Predicted effects of antibody Fv mutations on binding to ribosomal protein bS16

The target is bacterial small ribosomal subunit protein bS16: MVKIRLRRVGARNKPMYRVVVADARSPRDGAFIEVIGHYNPLTEPATFAIDEEKALKWLSRGAKPTNTALSLLTKAGIMEKLESVSAGKVRAAKSEKVTTTTESKSTTEESSQ

The starting Fv, numbered sequentially along each chain, is: VH: QVQLQESGPGLVKPSETLSLTCTVSGFSIRGKLLHWVRQAPGKGLEWLGVILDRIYENYNTPFTSRLTISVDTSKNQFSLKLSSVTAADTAVYYCARIGDDEEEHWGQGTLVTVSS VL: EIVLTQSPDFQSVTPKEKVTITCRASQSVDAMLHWYQQKPDQSPKLLIKHASQLVSGIPSRFSGSGSGTDFTLTINSLEAEDAATYYCQQDDGEEITFGQGTKLEIK

Here is the predicted structure of the unmutated complex.
């Protein structure tokens, strides 16, 4: 079973996190399969970015997010995108166009300058 | 401004279904993670489950066979149904938006007593 | 299930003293451990998030520390209004869990 969770990477009093995919049987601070994003709760507002393609890949394979990771995935619009892909998958399973695109409404909207 | 308010019958008979509604004002529940938590009299907090629209739901393991959480976005409400209740289900029930930021909000709680 | 065990269950304290409450997780939760205050007949109120981040509006006499399995909430100079029950809560699992609570009373 595969999970999506946060892994601390910052100093003890300056928490910064990677969003990672890991085997549920691995130690929580042990090896992980893939980094899919990052999160800095110290900024106002908190900043984060999640790779939409990677996140959707693992979610569609049944990866289970922790509640904290779920919160970030929801804020990033990835959970909404997953619903849209599921609905399109039922309808477009035979002819998925892409769409297209890319109209991703996800974390890439982290507006950077 | 932001308010979550629980409502429903305060008394439920054993073996019946406990049904509560959380009415939300001050933000749209669409796209938000929404939780139910309960507290038996004199006891600690017990998380029941979470819902996100029709996309995601998860329940505390002991409750998976008895508990359903649902959302009605058009009324900005979400609900809890707990079937086959016993006296052990007597508690104050809270609805909440739980998170790691300034948007965490809890309802005031409503006592539900399970009694003949 | 990640079990959180608080210590002590109950403490009677004198105003202005330093109070320390501990929370031990049955497995590592990294820094995904949060602290709540609940006064009688009120909803829980978030005090500390991510083990050590003080929530906006919470008095600076509250602080938190720890990572992994061992966590501490500290009230550096207890005020009368701090009489309440305190809970740790983790959200690193798929299911949220709370500690059993620590009740503080004023002597």
């Amino acid at each position: 079973m595969v999970k999506i969770r946060l892994r601390r990477v910052g100093a003890r009093n300056k928490p910064m996190y990677r969003v990672v995919v890991a085997d549920a049987r691995s130690p929580r601070d042990g090896a992980f399969i893939e980094v899919i994003g990052h999160y800095n709760p110290l900024t106002e507002p908190a900043t984060f970015a999640i790779d939409e393609e990677k996140a959707l890949k693992w979610l569609s394979r049944g990866a289970k997010p922790t509640n904290t990771a779920l919160s970030l995935l929801t804020k990033a619009g990835i959970m909404e995108k997953l619903e849209s892909v599921s609905a399109g998958k039922v309808r477009a399973a035979k002819s998925e166009k892409v769409t297209t695109t890319t109209e991703s409404k996800s974390t890439t909207e982290e507006s950077s300058q | 401004q932001v308010q979550l308010q629980e409502s429903g019958p305060g008394l439920v008979k054993p073996s019946e279904t406990l049904s509560l509604t959380c009415t939300v004002s001050g933000f749209s529940i669409r796209g938000k993670l929404l939780h139910w938590v309960r507290q038996a009299p004199g006891k600690g907090l017990e998380w029941l489950g979470v819902i996100l629209d029709r996309i995601y739901e998860n329940y505390n393991t002991p409750f998976t066979s008895r508990l359903t959480i649902s959302v009605d976005t058009s009324k900005n409400q979400f609900s809890l149904k707990l079937s086959s209740v016993t006296a052990a289900d007597t508690a104050v029930y809270y609805c909440a938006r739980i998170g790691d930021d300034e948007e965490e909000h809890w309802g005031q709680g409503t006592l539900v007593t399970v009694s003949s | 299930e990640i079990v959180l065990t608080q210590s002590p269950d109950f403490q009677s304290v004198t105003p202005k003293e330093k109070v320390t409450i501990t929370c031990r997780a049955s497995q590592s939760v990294d820094a995904m451990l949060h602290w709540y205050q609940q006064k009688p007949d009120q909803s829980p109120k978030l005090l500390i998030k991510h083990a050590s981040q003080l929530v906006s509006g919470i008095p600076s006499r509250f602080s938190g520390s720890g990572s992994g399995t061992d966590f501490t909430l500290t009230i550096n100079s207890l005020e009368a209004e701090d009489a309440a029950t305190y809970y740790c809560q983790q959200d690193d699992g798929e299911e949220i869990t709370f500690g059993q609570g620590t009740k503080l009373e004023i002597k």

Every structure and every effect on binding reported here comes from computation rather than experiment.

The first candidate is VL E94->R + VL I96->L, in CDR-L3. VL E94 rests against target K3, and both residues contact target N67. Placed in the starting design, which is the incumbent, the pair is predicted to be strongly unfavorable to binding. No reliable pose emerges, although repulsion between arginine and target K3 is a plausible cause.

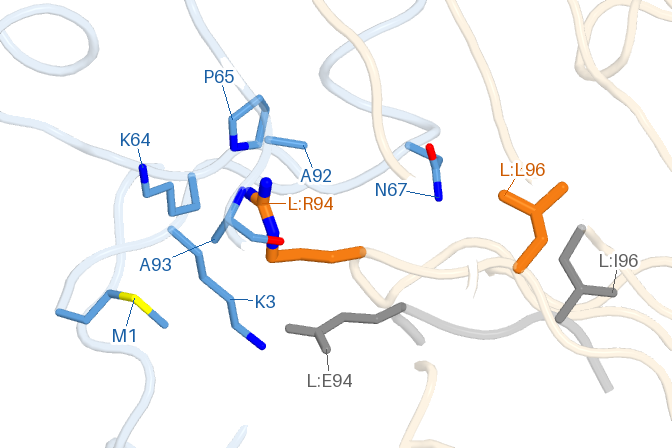
VL E94->R + VL I96->L near target K3, K64 and N67, with old side chains gray, new ones orange and target residues blue. Here and below, any dashes link polar atoms that lie close in one sampled model; the text counts only contacts that most of the models share.

VH L33->G + VH E102->R replaces a CDR-H1 leucine lying against target L70, S71 and T74, and a CDR-H3 glutamate without a steady partner. This Fv is expected to bind far less avidly. Its placement is uncertain, but glycine would leave that helical patch uncovered.

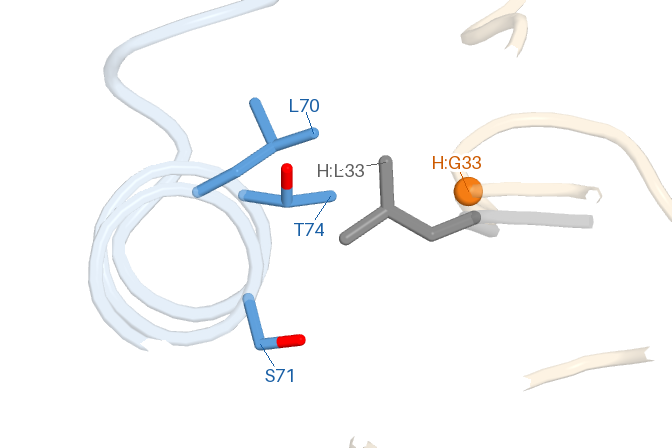
VH L33->G beside target L70, S71 and T74.

VH I55->L alters a CDR-H2 residue touching target M79 and E83. Predicted binding is lower, and the complex cannot be modelled with confidence. Since the two side chains are isomers, shape probably matters here as well as hydrophobicity.

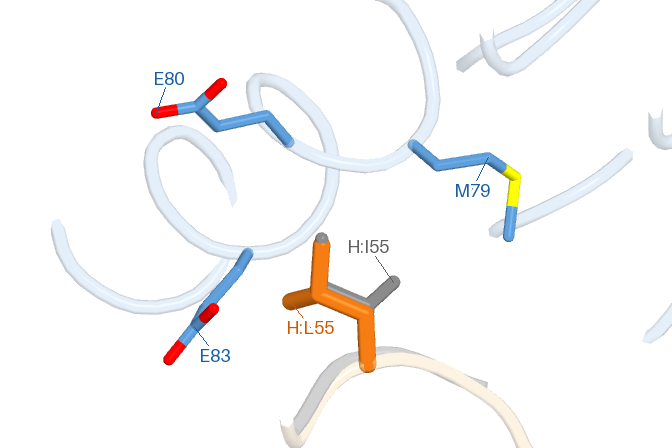
VH I55->L beside target M79, E80 and E83.

VL D30->E + VL H50->N changes a CDR-L1 contact with target R8 and a CDR-L2 contact with target P41. Owing to the pair, the modelled complex weakens greatly. No dependable contacts are available to explain this, though losing a ring against the proline may contribute.

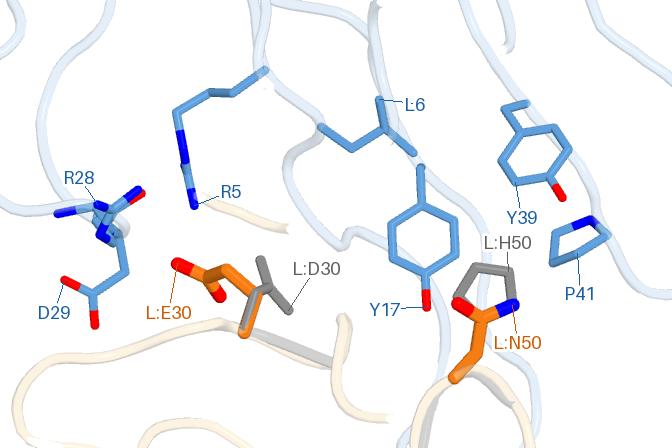
VL D30->E + VL H50->N laid onto the incumbent's pose, near target Y17, R28, Y39 and P41.

In VL D92->T + VL E95->Y, the original CDR-L3 aspartate forms a salt bridge with target R28, while the glutamate grazes target N67. The computed outcome against the incumbent is a large loss. The pose is unresolved, but neutral threonine cannot keep the salt bridge, which may be the reason.

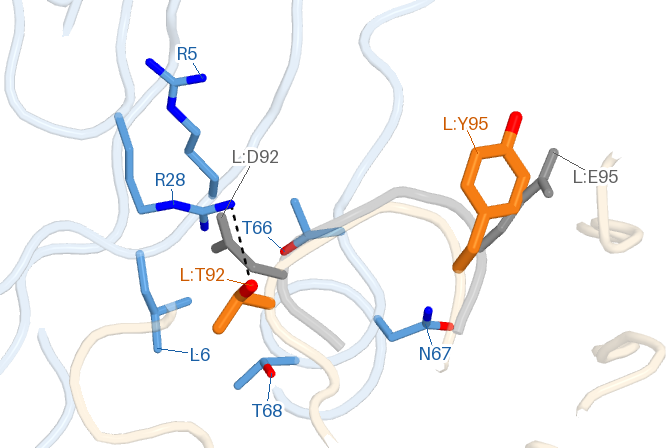
VL D92->T + VL E95->Y near target R28, N67 and T68.

VH V50->Y + VL Q27->L replaces a CDR-H2 valine just reaching target N67 and a CDR-L1 glutamine with no lasting contact. The predicted interaction suffers badly, leaving no trustworthy pose. Tyrosine may be too bulky for the space beside target N67.

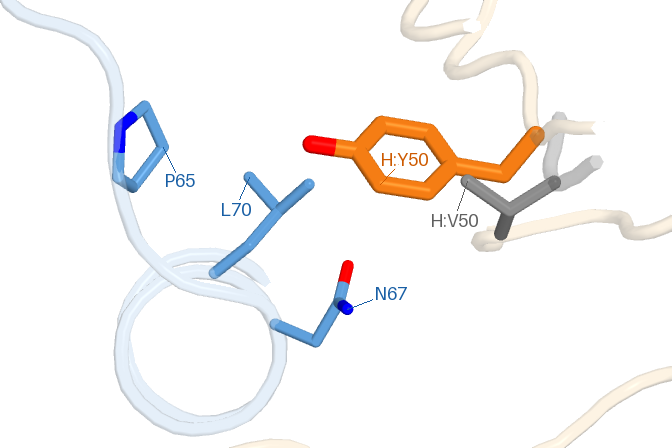
VH V50->Y near target P65, N67 and L70.

VL D91->S changes a CDR-L3 residue that hydrogen bonds to target T68 through both backbone and side chain. In the model, it seems highly favorable to binding, and this candidate becomes the incumbent. As the pose shifts, serine keeps those bonds and adds a backbone-to-backbone bond with target N67, while VL G93 loses one of its bonds to that residue. A small, neutral hydroxyl probably suits this close approach better than a carboxylate, which is costly to bury.

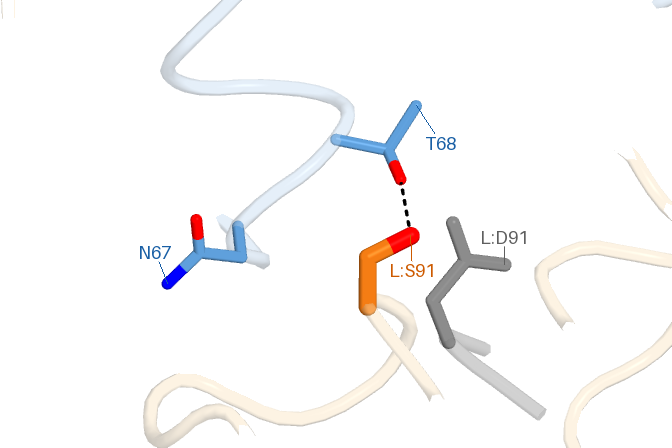
VL D91->S beside target N67 and T68.

VL M32->L + VL E94->D involves a CDR-L1 methionine nestled against target L6, Y17 and T68, and a glutamate now touching target K64. By prediction, the Fv may well bind much as before, so the incumbent stays. Leucine keeps the same partners, and aspartate forms a salt bridge with target K3 in a shifted pose. Both mutations preserve chemical character, which likely explains the tolerance.

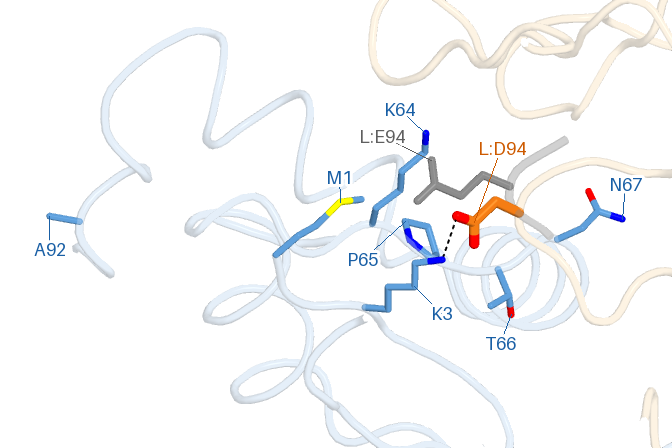
VL E94->D near target K3 and K64.

VL A31->S + VL D92->I replaces a CDR-L1 alanine brushing target Y17 and the aspartate paired with target R28. Computed binding is much lower, with no settled pose. Both candidates lacking VL D92 have fared poorly, which implicates its salt bridge, although neither isolates it.

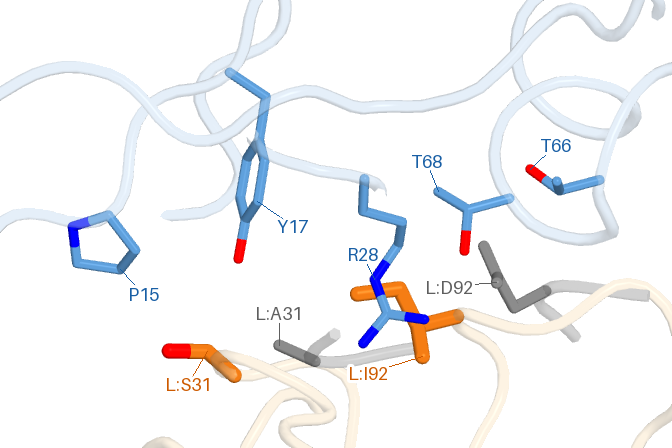
VL A31->S + VL D92->I near target P15, Y17 and R28.

VL Q53->K + VL S91->D changes a CDR-L2 glutamine bonded to the backbone of target P41 and the serine bonded to target N67 and T68. The modelled complex weakens sharply. Lysine bonds to the backbone of target P41 and T43, touches L42 and forms a salt bridge with E44, while aspartate loses the N67 bond. Given the earlier single mutation at VL 91, the aspartate is the likelier cause, and the added lysine contacts do not rescue the pair.

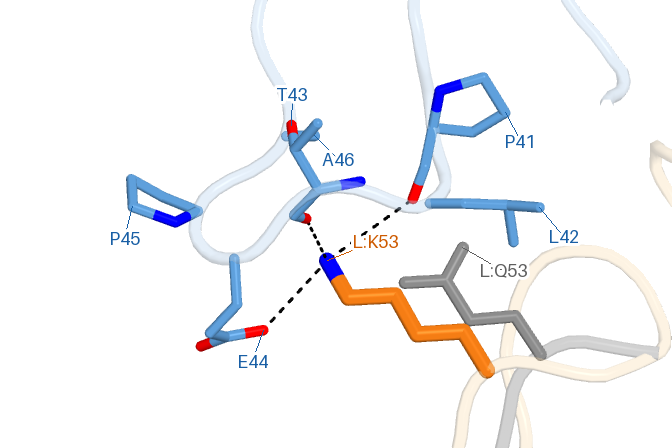
VL Q53->K beside target P41, L42, T43 and E44.

VH R30->N + VL M32->L alters a CDR-H1 arginine with no regular partner and the methionine against target L6, Y17 and T68. The predicted outcome is a wash, and neither mutation is kept. Asparagine also finds no partner, and leucine retains the methionine's contacts, suggesting that either hydrophobic side chain serves.

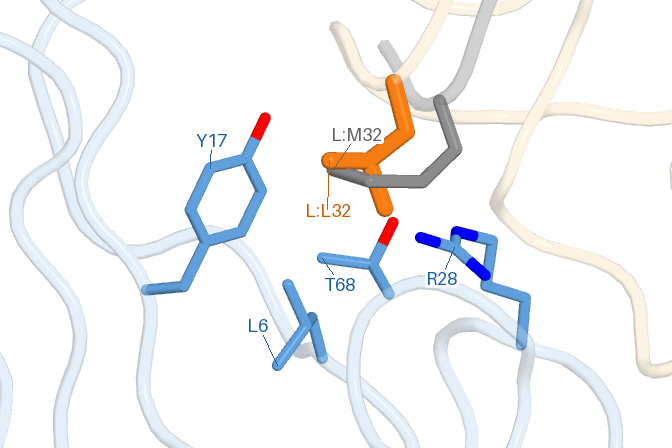
VL M32->L beside target L6, Y17 and T68.

VH L33->Q + VL M32->D changes the residues covering target L70, S71 and T74 and target L6, Y17 and T68, respectively. The computed interaction suffers severely, and no reliable pose results. Polar or charged groups probably match these partly hydrophobic patches poorly, though the two effects cannot be separated.

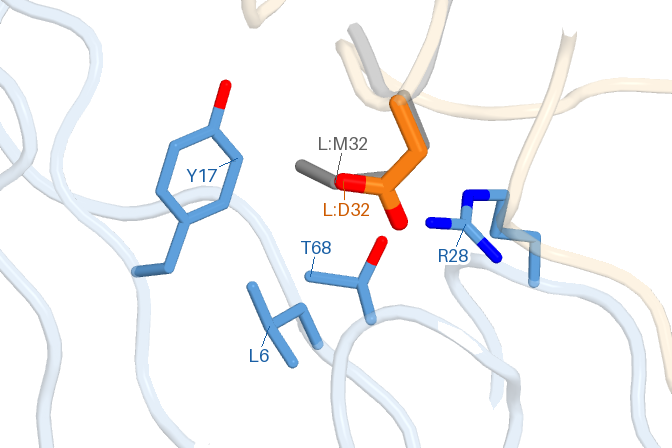
VL M32->D laid onto the incumbent's pose, near target L6, Y17 and T68.

VH L33->S + VH R54->D replaces the same leucine and a CDR-H2 arginine skimming target E83 and K89. The pair seems very unfavorable to predicted binding. The geometry is uncertain, but serine would sacrifice hydrophobic packing, and aspartate might repel target E83.

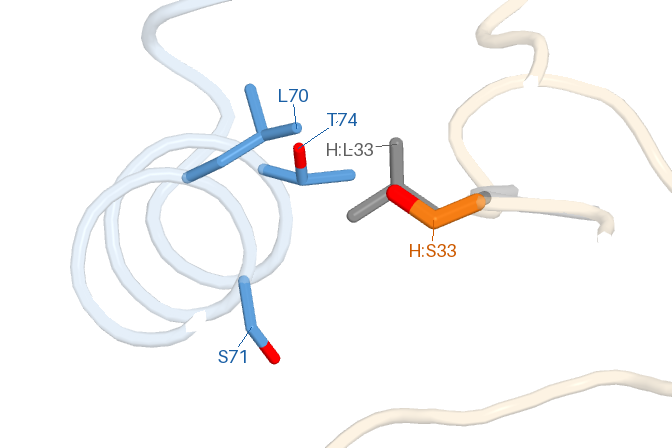
VH L33->S laid onto the incumbent's pose, near target L70, S71 and T74.

VL D30->W + VL E94->F replaces an aspartate now salt-bridged to target R28 and the glutamate against target K64. The Fv is expected to bind about as avidly as the incumbent, which is retained. In a shifted pose, tryptophan lies against target R8, Y17 and R28, and phenylalanine against target K3, K64, P65 and T66. Broader packing may offset the loss of the salt bridge and of contacts elsewhere.

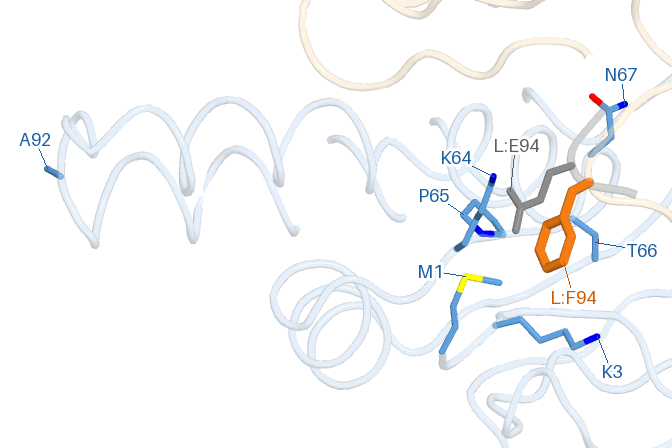
VL E94->F near target K3, K64, P65 and T66.

VH E57->W + VL M32->L changes a CDR-H2 glutamate whose backbone bonds to target A92, and the methionine on target L6, Y17 and T68. Predicted binding is higher, and both mutations enter the incumbent. Tryptophan meets target E96 and leucine keeps its predecessor's partners. The pose also moves, so that VH N58 bonds to target K64 and VL D30 touches target R8 and Y17. The leucine's earlier neutral pairings point toward the tryptophan, but it is not tested alone.

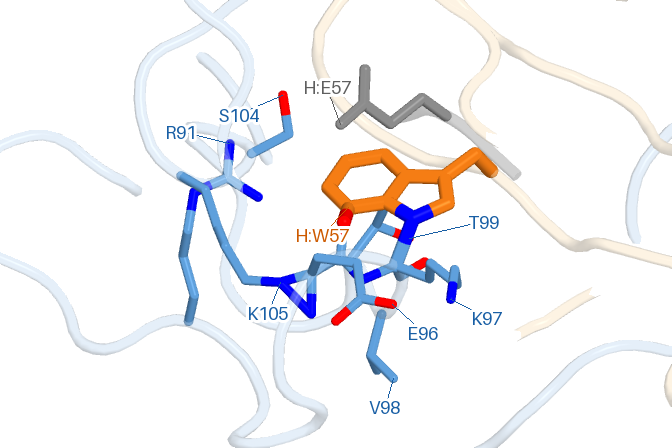
VH E57->W near target E96, K97 and V98.

VH G99->D + VH D100->P alters CDR-H3, where the glycine has no stable contact and the aspartate hydrogen bonds to target Y39. The modelled complex strengthens, and the pair is carried forward. VH D99 bonds to target S71 and forms a salt bridge with K75, while proline has no consistent partner. In the shifted pose, VH D101 meets target Y39 and A46 and VH E102 pairs with target K75, though VL D30 loses its salt bridge to target R28. Proline may shape the loop so that its acids face the lysine.

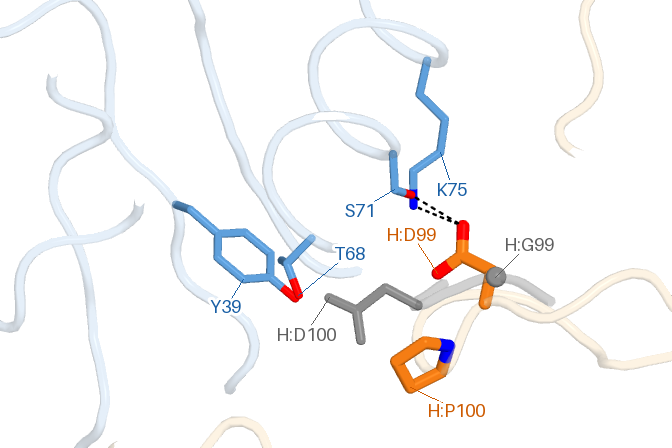
VH G99->D + VH D100->P near target Y39, S71 and K75.

VH W57->G + VL H50->W replaces the tryptophan, now against target T107, and a histidine that bonds to target Y39 and touches P41. The predicted interaction is essentially unaffected, and the incumbent stands. Glycine makes no steady contact, while the new tryptophan covers target Y39 and P41 as the pose adjusts. Either VH W57 matters little by now or the mutations offset each other.

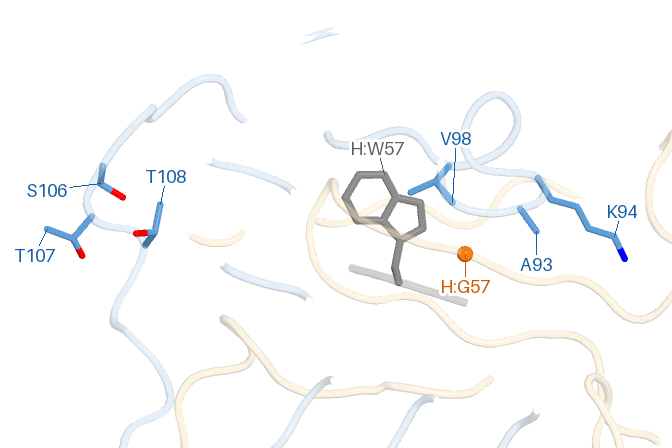
VH W57->G near target S106, T107 and T108.

The best design overall carries VH E57->W + VH G99->D + VH D100->P + VL M32->L + VL D91->S. Its interface is modelled with confidence, and its predicted binding is far better than that of the starting Fv.

Its sequence is: VH: QVQLQESGPGLVKPSETLSLTCTVSGFSIRGKLLHWVRQAPGKGLEWLGVILDRIYWNYNTPFTSRLTISVDTSKNQFSLKLSSVTAADTAVYYCARIDPDEEEHWGQGTLVTVSS VL: EIVLTQSPDFQSVTPKEKVTITCRASQSVDALLHWYQQKPDQSPKLLIKHASQLVSGIPSRFSGSGSGTDFTLTINSLEAEDAATYYCQQSDGEEITFGQGTKLEIK

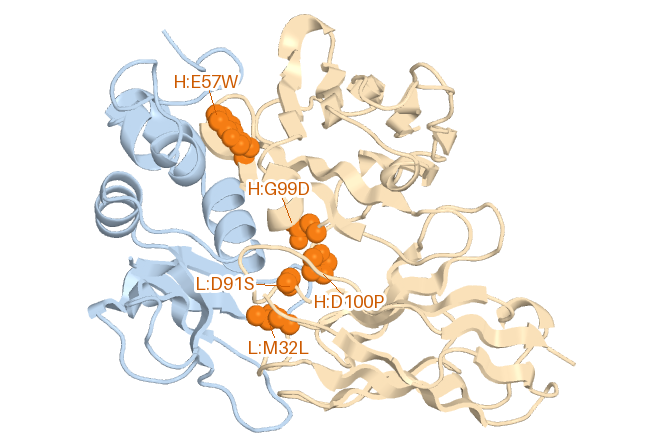
The final complex, with the target pale blue, the Fv pale orange and side chains that differ from the start as orange spheres.

The predictions favor a small, neutral hydrogen-bonding residue at VL 91, against target N67 and T68; serine there is the only gain traced to a single mutation. They also favor hydrophobic cover for target L70, T74 and M79, supplied by VH L33, L52, I55 and Y56, and leucine or methionine at VL 32 over target L6 and Y17. Acids appear to suit VL 92, facing target R28, and VH 99 and 102, facing target K75. VL 30, 50 and 94 accept aromatic residues in paired mutations, without a net gain.

The predictions disfavor aspartate at VL 91 and leucine at VH 55. On the less certain evidence of paired mutations, they also disfavor small or polar residues at VH 33, aspartate at VL 32, loss of the VL 92 acid, bulk at VH 50 and arginine at VL 94.